Antibody Fv design against a DUF3892 domain-containing protein

The target is a DUF3892 domain-containing protein from Bacilli.

Target sequence: MANQIVAVRIKDIFALKPSDITDVKLLDGSIESVQSVVKYIDSGSVYFYTTSWNSRAEVETVHPDFRDPYIRTKANYTTADNLLSLPKF

Starting Fv, with the heavy chain (HC) and light chain (LC) each numbered sequentially: VH: EVQLVQSGAEVKKPGSSVKVSCKASGGSLRYSAISWVRQAPGQGLEWMGGINLLLGILNYAQKFQGRVTITADESTSTAYMELSSLRSEDTAVYYCARYVINGDEISASWGQGTLVTVSS VL: NFMLTQPHSVSESPGKTVTISCTRSSGSIGSAHVYWYQQRPGSAPTTVIYRNDERPSGVPDRFSGSIDSSSNSASLTISGLKTEDEADYYCQSYDHSSGDYVFGGGTKLTVL

All structures and binding changes here are computed rather than measured, and reflect how a structure prediction model judges each variant's interface.

The first variant is LC S31T + LC Y101F. LC S31 only grazes target K11, while LC Y101 lies against target D12, I13 and F14 and hydrogen bonds to D12 and the I13 backbone. Predicted binding is about the same, so the starting design is kept. LC T31 stays at the fringe, and LC F101 keeps the ring's packing without the hydrogen bonds. The tyrosine hydroxyl therefore seems dispensable.

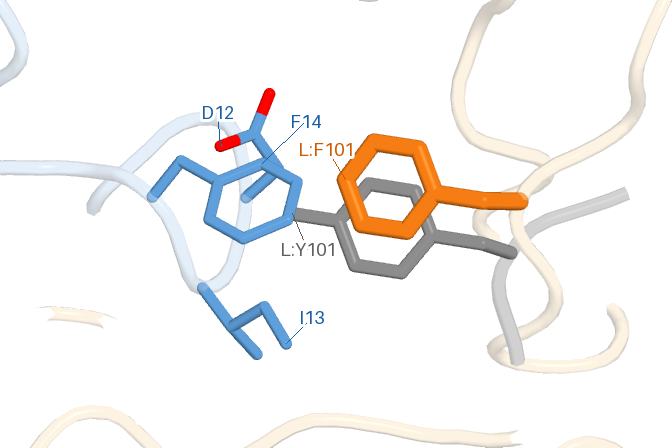
LC Y101F beside target D12, I13 and F14, with the old side chain in gray, the new one in orange and target residues in blue. The close-ups each come from a single predicted structure, whose polar contacts are dashed; the text follows the consensus of the predictions, so the two can differ.

In HC S35I + HC V100I, the serine being replaced rests against target F14 and the valine hardly reaches target L16. The calculation shows no clear preference, and neither substitution is kept. HC I35 still meets target F14, and HC I100 remains marginal. HC W47 gains contact with target I13 and F14, but HC A33 loses F14, and the backbone hydrogen bonds from HC D104 to target K17 and from LC G30 to target K11 disappear. These gains and losses may cancel.

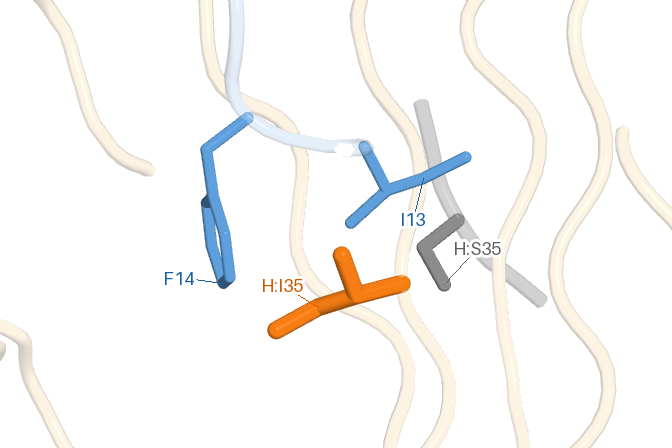
HC S35I with target I13 and F14.

LC H96N + LC Y101M changes two rings in CDR-L3. LC H96 lies along target K11 and hydrogen bonds to its backbone, and LC Y101 spans target D12, I13 and F14. Predicted affinity holds roughly level, leaving the starting design in place. LC N96 scarcely touches target K11, and LC M101 reaches D12 and F14 but not I13. Other residues may compensate, since LC Y94 now packs against target K11 and HC N52 against target I13.

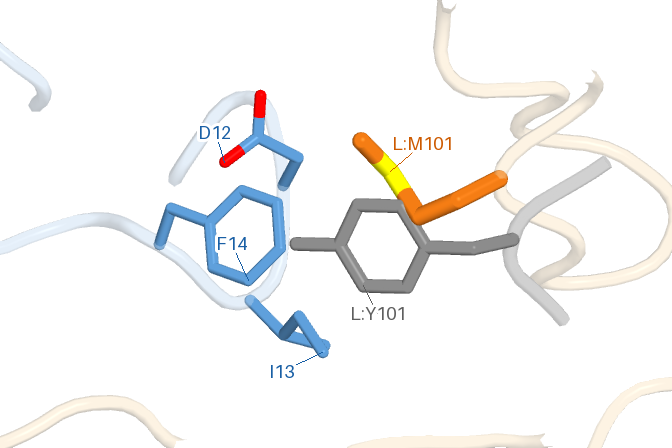
LC Y101M with target D12, I13 and F14.

HC S35W + LC H33R replaces the serine next to target F14 and a CDR-L1 histidine that contacts target K11 and D20. This variant underperforms the starting design in silico. The model cannot place it reliably, so its contacts offer no explanation. Tryptophan may be too large for a spot that accepts isoleucine, or arginine may be repelled by target K11.

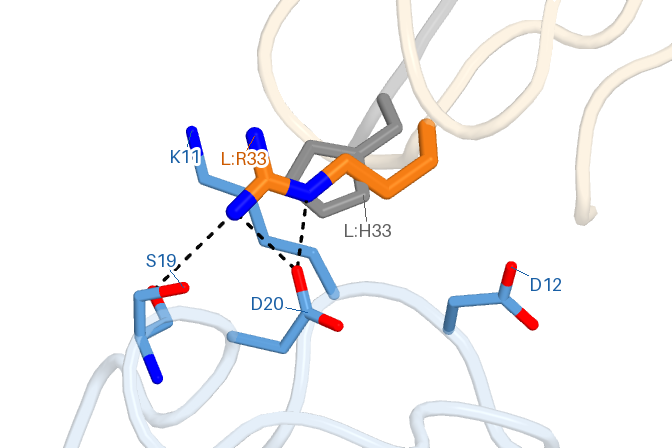
LC H33R with target K11, D12, S19 and D20.

Next is LC G30L + LC Y35G. LC G30 makes a backbone hydrogen bond to target K11, and LC Y35 both packs against and hydrogen bonds to target D12. Predicted affinity falls sharply, and the variant is dropped. No dependable binding pose emerges. Glycine cannot supply the tyrosine's ring or hydroxyl, and leucine could distort a loop that relies on glycine's flexibility, so either substitution could be responsible.

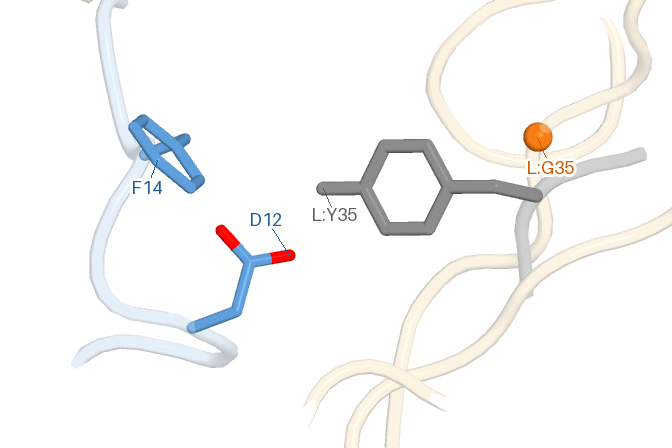
LC Y35G with target D12 and F14.

HC I101L + LC Y101F alters the third CDR of each chain. HC I101 sits against target L16 and K17, and LC Y101 is the tyrosine covering target D12, I13 and F14. Predicted binding is stronger, and this becomes the best design so far. HC L101 contacts the same residues as the isoleucine, while LC F101 again keeps its packing and gives up the hydrogen bonds. Leucine branches farther from the backbone and may fit better against target L16 and the aliphatic stem of K17. The earlier neutral result with LC Y101F points toward the leucine, but neither substitution is tested alone, and the contacts do not explain the gain.

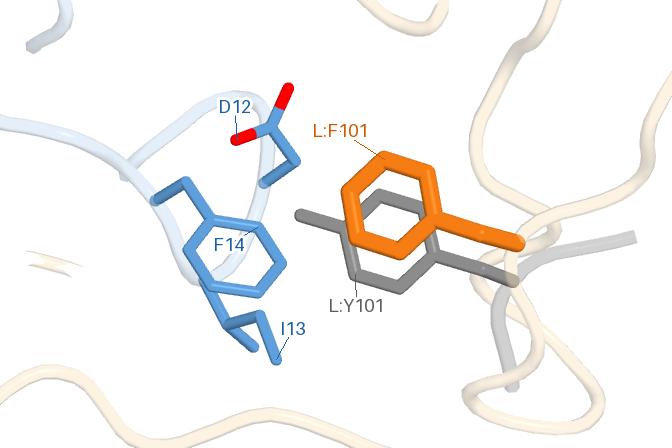
LC Y101F with target D12, I13 and F14.

On this new background, HC N59F + HC L101D replaces a CDR-H2 asparagine touching target I13 and the leucine just placed against target L16 and K17. The pair is disfavored by the calculation and set aside. HC F59 still meets target I13, although HC I57 no longer does. HC D101 touches target K17 without forming a salt bridge and loses L16, and the backbone hydrogen bond from HC D104 to K17 also goes. HC position 101 probably suits a hydrophobic side chain despite the nearby lysine, though the phenylalanine may share the blame.

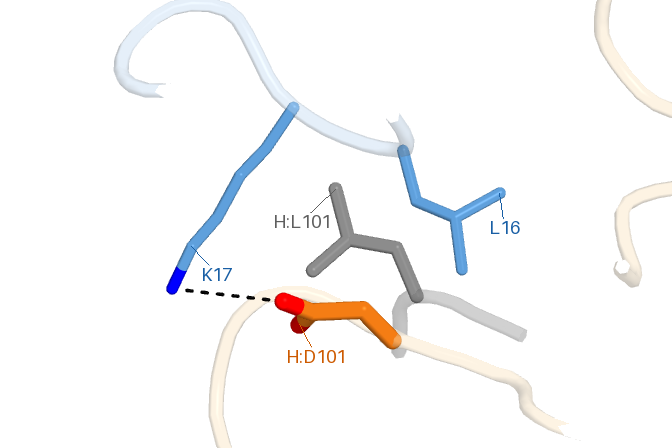
HC L101D with target L16 and K17.

HC G50F + LC N52Q involves two residues with only faint contacts, HC G50 near target I13 and F14 and LC N52 near target K11. Predicted affinity falls relative to the best design so far. HC F50 packs against target I13 and F14, while LC Q52 stays peripheral. HC Y99 and LC Y35 also gain contact with target F14, but HC S35 loses it, and LC H96 stops packing against target K11. The added ring may force an already occupied pocket to rearrange.

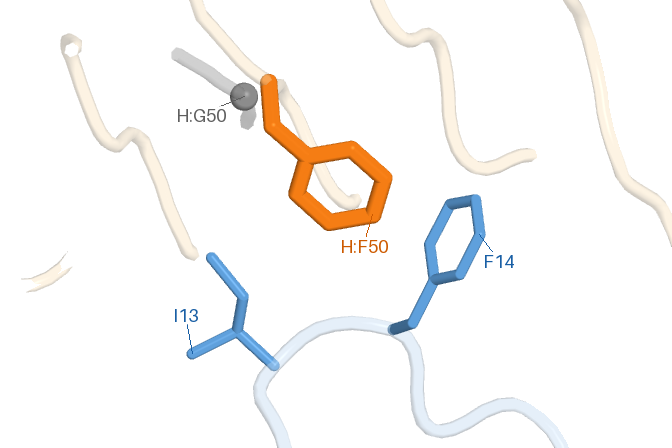
HC G50F with target I13 and F14.

In HC A33E + LC G30Y, the original alanine lies against target F14 and the glycine's backbone hydrogen bonds to target K11. Predicted binding is far weaker, so both substitutions are discarded. The modelled complex is too uncertain to read contacts from. Burying a glutamate beside a phenyl ring would plausibly be costly. Both variants that replace LC G30 also fare very poorly, which fits a need for glycine there, though each carries another suspect substitution.

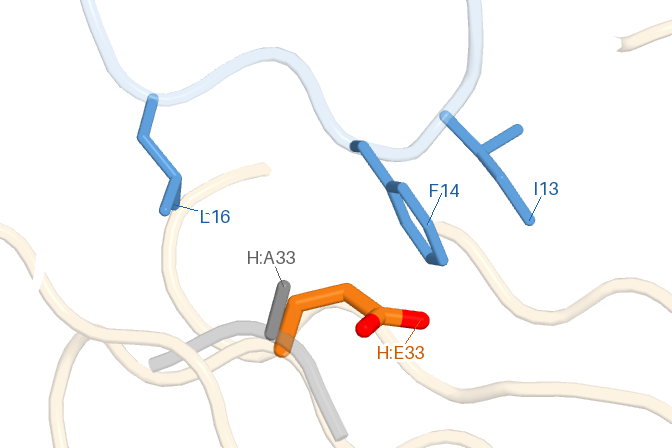
HC A33E with target I13, F14 and L16.

HC I34L + HC L55I exchanges isomers in CDR-H1 and CDR-H2. HC I34 just brushes target F14, and HC L55 contacts target A15, L84 and K88. The variant outperforms the best design so far in silico and takes its place. HC L34 still has little direct contact, and HC I55 keeps target L84 and K88 while leaving A15. Elsewhere, HC W47 now meets target I13, and HC Y99 and LC Y35 meet target F14. One or both substitutions may help the target loop settle among these aromatic residues, here without displacing HC S35.

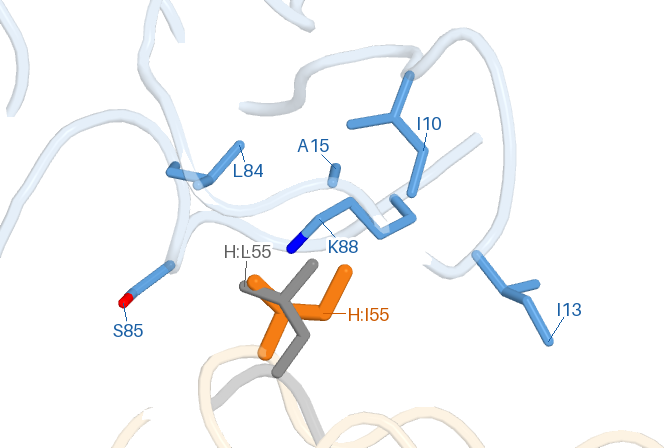
HC L55I with target I10, I13, A15, L84, S85 and K88.

With those carried forward, the next variant is HC N52W + LC S31R. HC N52 hydrogen bonds to the backbone of target I13 and A15, whereas LC S31 is barely within reach of target K11. The calculation strongly disfavors the pair, and it is not kept. HC W52 packs against target A15 and L16, but the asparagine's hydrogen bonds are gone and HC L54 loses L16. New hydrogen bonds from the HC I55 backbone to target K88 and from LC H33 to target D20 do not appear to compensate. LC R31 remains marginal, so losing the asparagine is the likelier cause, although extra positive charge near target K11 could contribute.

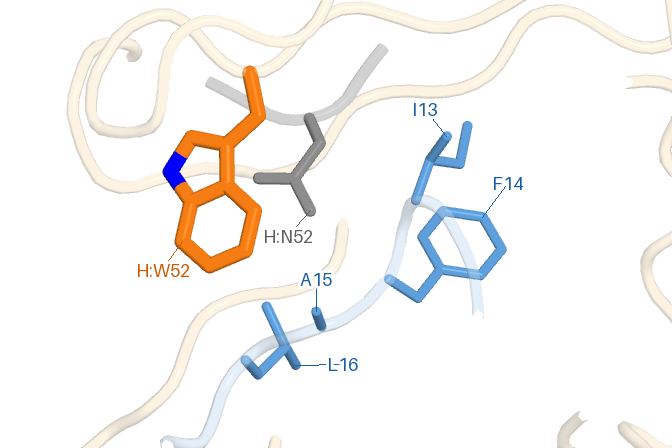
HC N52W with target I13, F14, A15 and L16.

HC D104A + LC E54K changes two acidic partners of target K17. HC D104 makes a backbone hydrogen bond to it, and LC E54 forms a salt bridge with it. Predicted affinity falls steeply, and the best design so far stands. HC A104 preserves the backbone bond, but LC K54 loses the salt bridge and puts positive charge close to target R67. HC I106 also comes away from target K17, and LC R51 loses its hydrogen bond to target S19 and its packing against D20. Removing two acids and adding a lysine probably mismatches this basic patch.

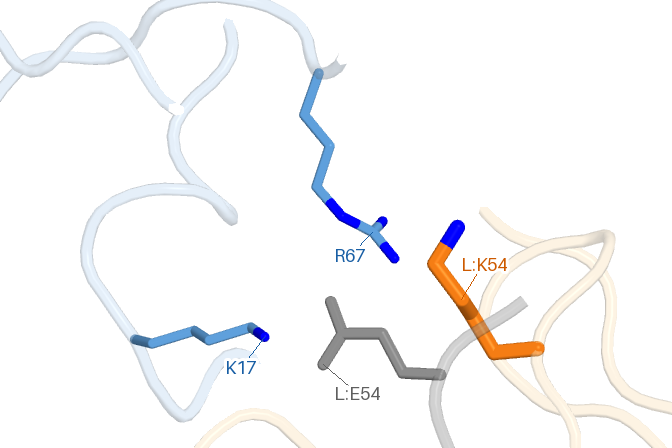
LC E54K with target K17 and R67.

HC N52V + HC I55L replaces the asparagine bonded to the target I13 and A15 backbone and restores leucine where isoleucine contacts target L84 and K88. Predicted binding is weaker, and neither substitution is adopted. HC V52 touches target F14, but its side chain cannot hydrogen bond. HC L55 retains only target L84, and HC L54 again loses target L16. Since a large and a small hydrophobic replacement lose the same interactions, the amide of HC N52 likely matters, though the reversion may also cost something.

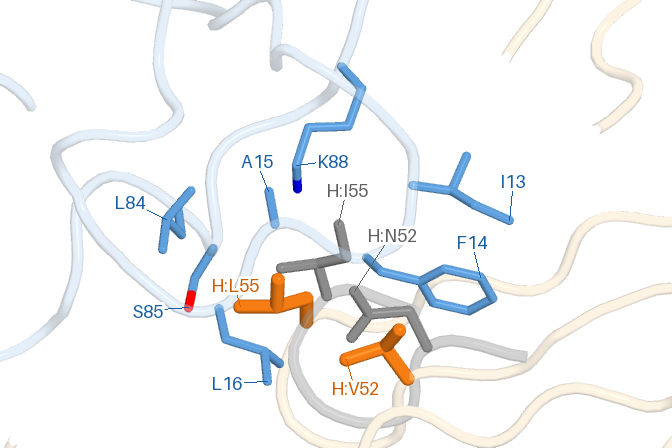
HC N52V + HC I55L with target I13, F14, A15, L16, L84, S85 and K88.

In HC Y31N + LC H33Y, the outgoing tyrosine only skims target L16 and A80, and the histidine at this stage packs against target K11 alone. Predicted affinity rises, making this the best design so far. HC N31 has little contact with the target. LC Y33 lies against both target K11 and D20 and hydrogen bonds to D20, while LC R51 gives up its packing there. The longer, uncharged tyrosine seems well suited to spanning the lysine and the aspartate, although a contribution from HC Y31N cannot be excluded.

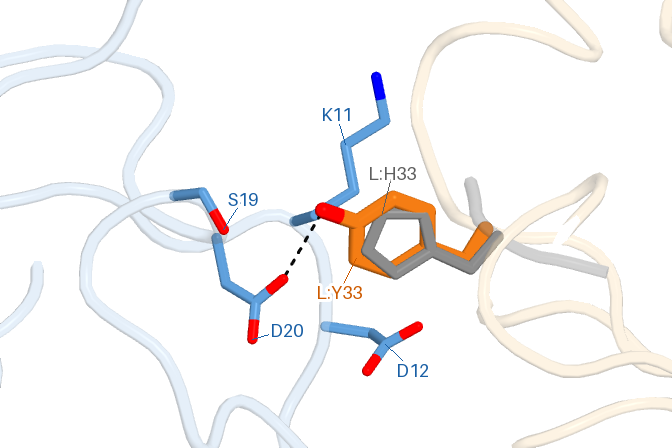
LC H33Y with target K11, D12, S19 and D20.

Built on that design, HC S107F + LC Y94W replaces a CDR-H3 serine with no consistent target contact and a CDR-L3 tyrosine resting against target D12 and I13. It underperforms in silico and is dropped. HC F107 does not engage the target, LC W94 keeps the tyrosine's partners, and LC H96 regains packing against target K11. These contacts do not account for the decline.

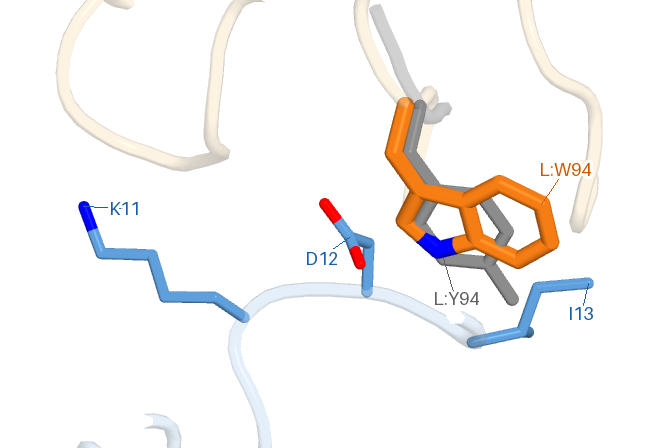
LC Y94W with target K11, D12 and I13.

LC S28N + LC S31T changes two CDR-L1 serines, the first without a stable target contact and the second at the edge of target K11. Predicted binding is essentially unchanged, so the best design so far is retained. The new side chains are just as peripheral, suggesting that these positions tolerate modest polar substitutions.

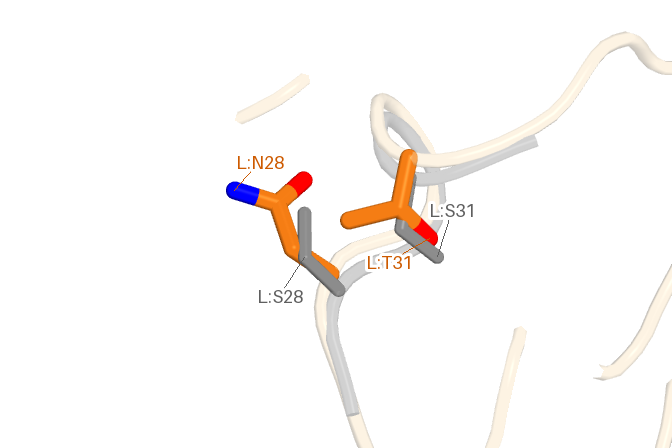
LC S28N + LC S31T, with no target residue close enough to be drawn.

The best design overall carries HC Y31N + HC I34L + HC L55I + HC I101L + LC H33Y + LC Y101F. Its predicted binding is far stronger than that of the starting design, and the model is moderately confident in its interface.

Final sequence: VH: EVQLVQSGAEVKKPGSSVKVSCKASGGSLRNSALSWVRQAPGQGLEWMGGINLLIGILNYAQKFQGRVTITADESTSTAYMELSSLRSEDTAVYYCARYVLNGDEISASWGQGTLVTVSS VL: NFMLTQPHSVSESPGKTVTISCTRSSGSIGSAYVYWYQQRPGSAPTTVIYRNDERPSGVPDRFSGSIDSSSNSASLTISGLKTEDEADYYCQSYDHSSGDFVFGGGTKLTVL

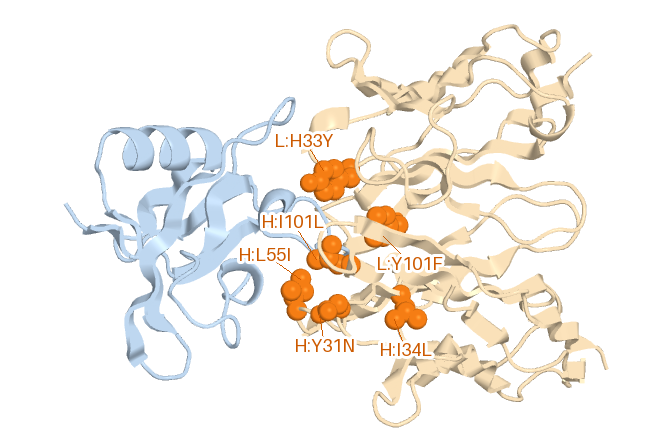
The whole final complex, with the target in pale blue, the binder in pale orange and side chains that differ from the start as orange spheres.

The predictions favor a binder that wraps the target loop from K11 to K17. Around target I13 and F14, they favor small residues at HC A33, S35 and G50, bordered by the rings of HC W47, HC Y99, LC Y94 and LC F101. Aliphatic side chains suit the flanks, with HC L54 and L101 against target L16 and HC I55 against target L84. The favored polar contacts are HC N52 to the loop backbone, LC Y35 to target D12, LC Y33 to target D20 and the backbone of LC G30 to target K11. Near target K17 and R67, the calculation appears to prefer acidic residues. LC D53 pairs with R67, and HC D104 and LC E54 seem worth keeping, although the LC E54 salt bridge is not evident in the final model.

The predictions argue against large rings or charge at the small positions around target F14, hydrophobic replacements for HC N52, aspartate at HC position 101 and lysine at LC position 54. They also argue against losing LC G30 or LC Y35. Because substitutions come in pairs throughout, each of these preferences is an inference. Overall, the favored designs make modest changes of shape at existing contacts while keeping the anchoring asparagine and the acidic residues.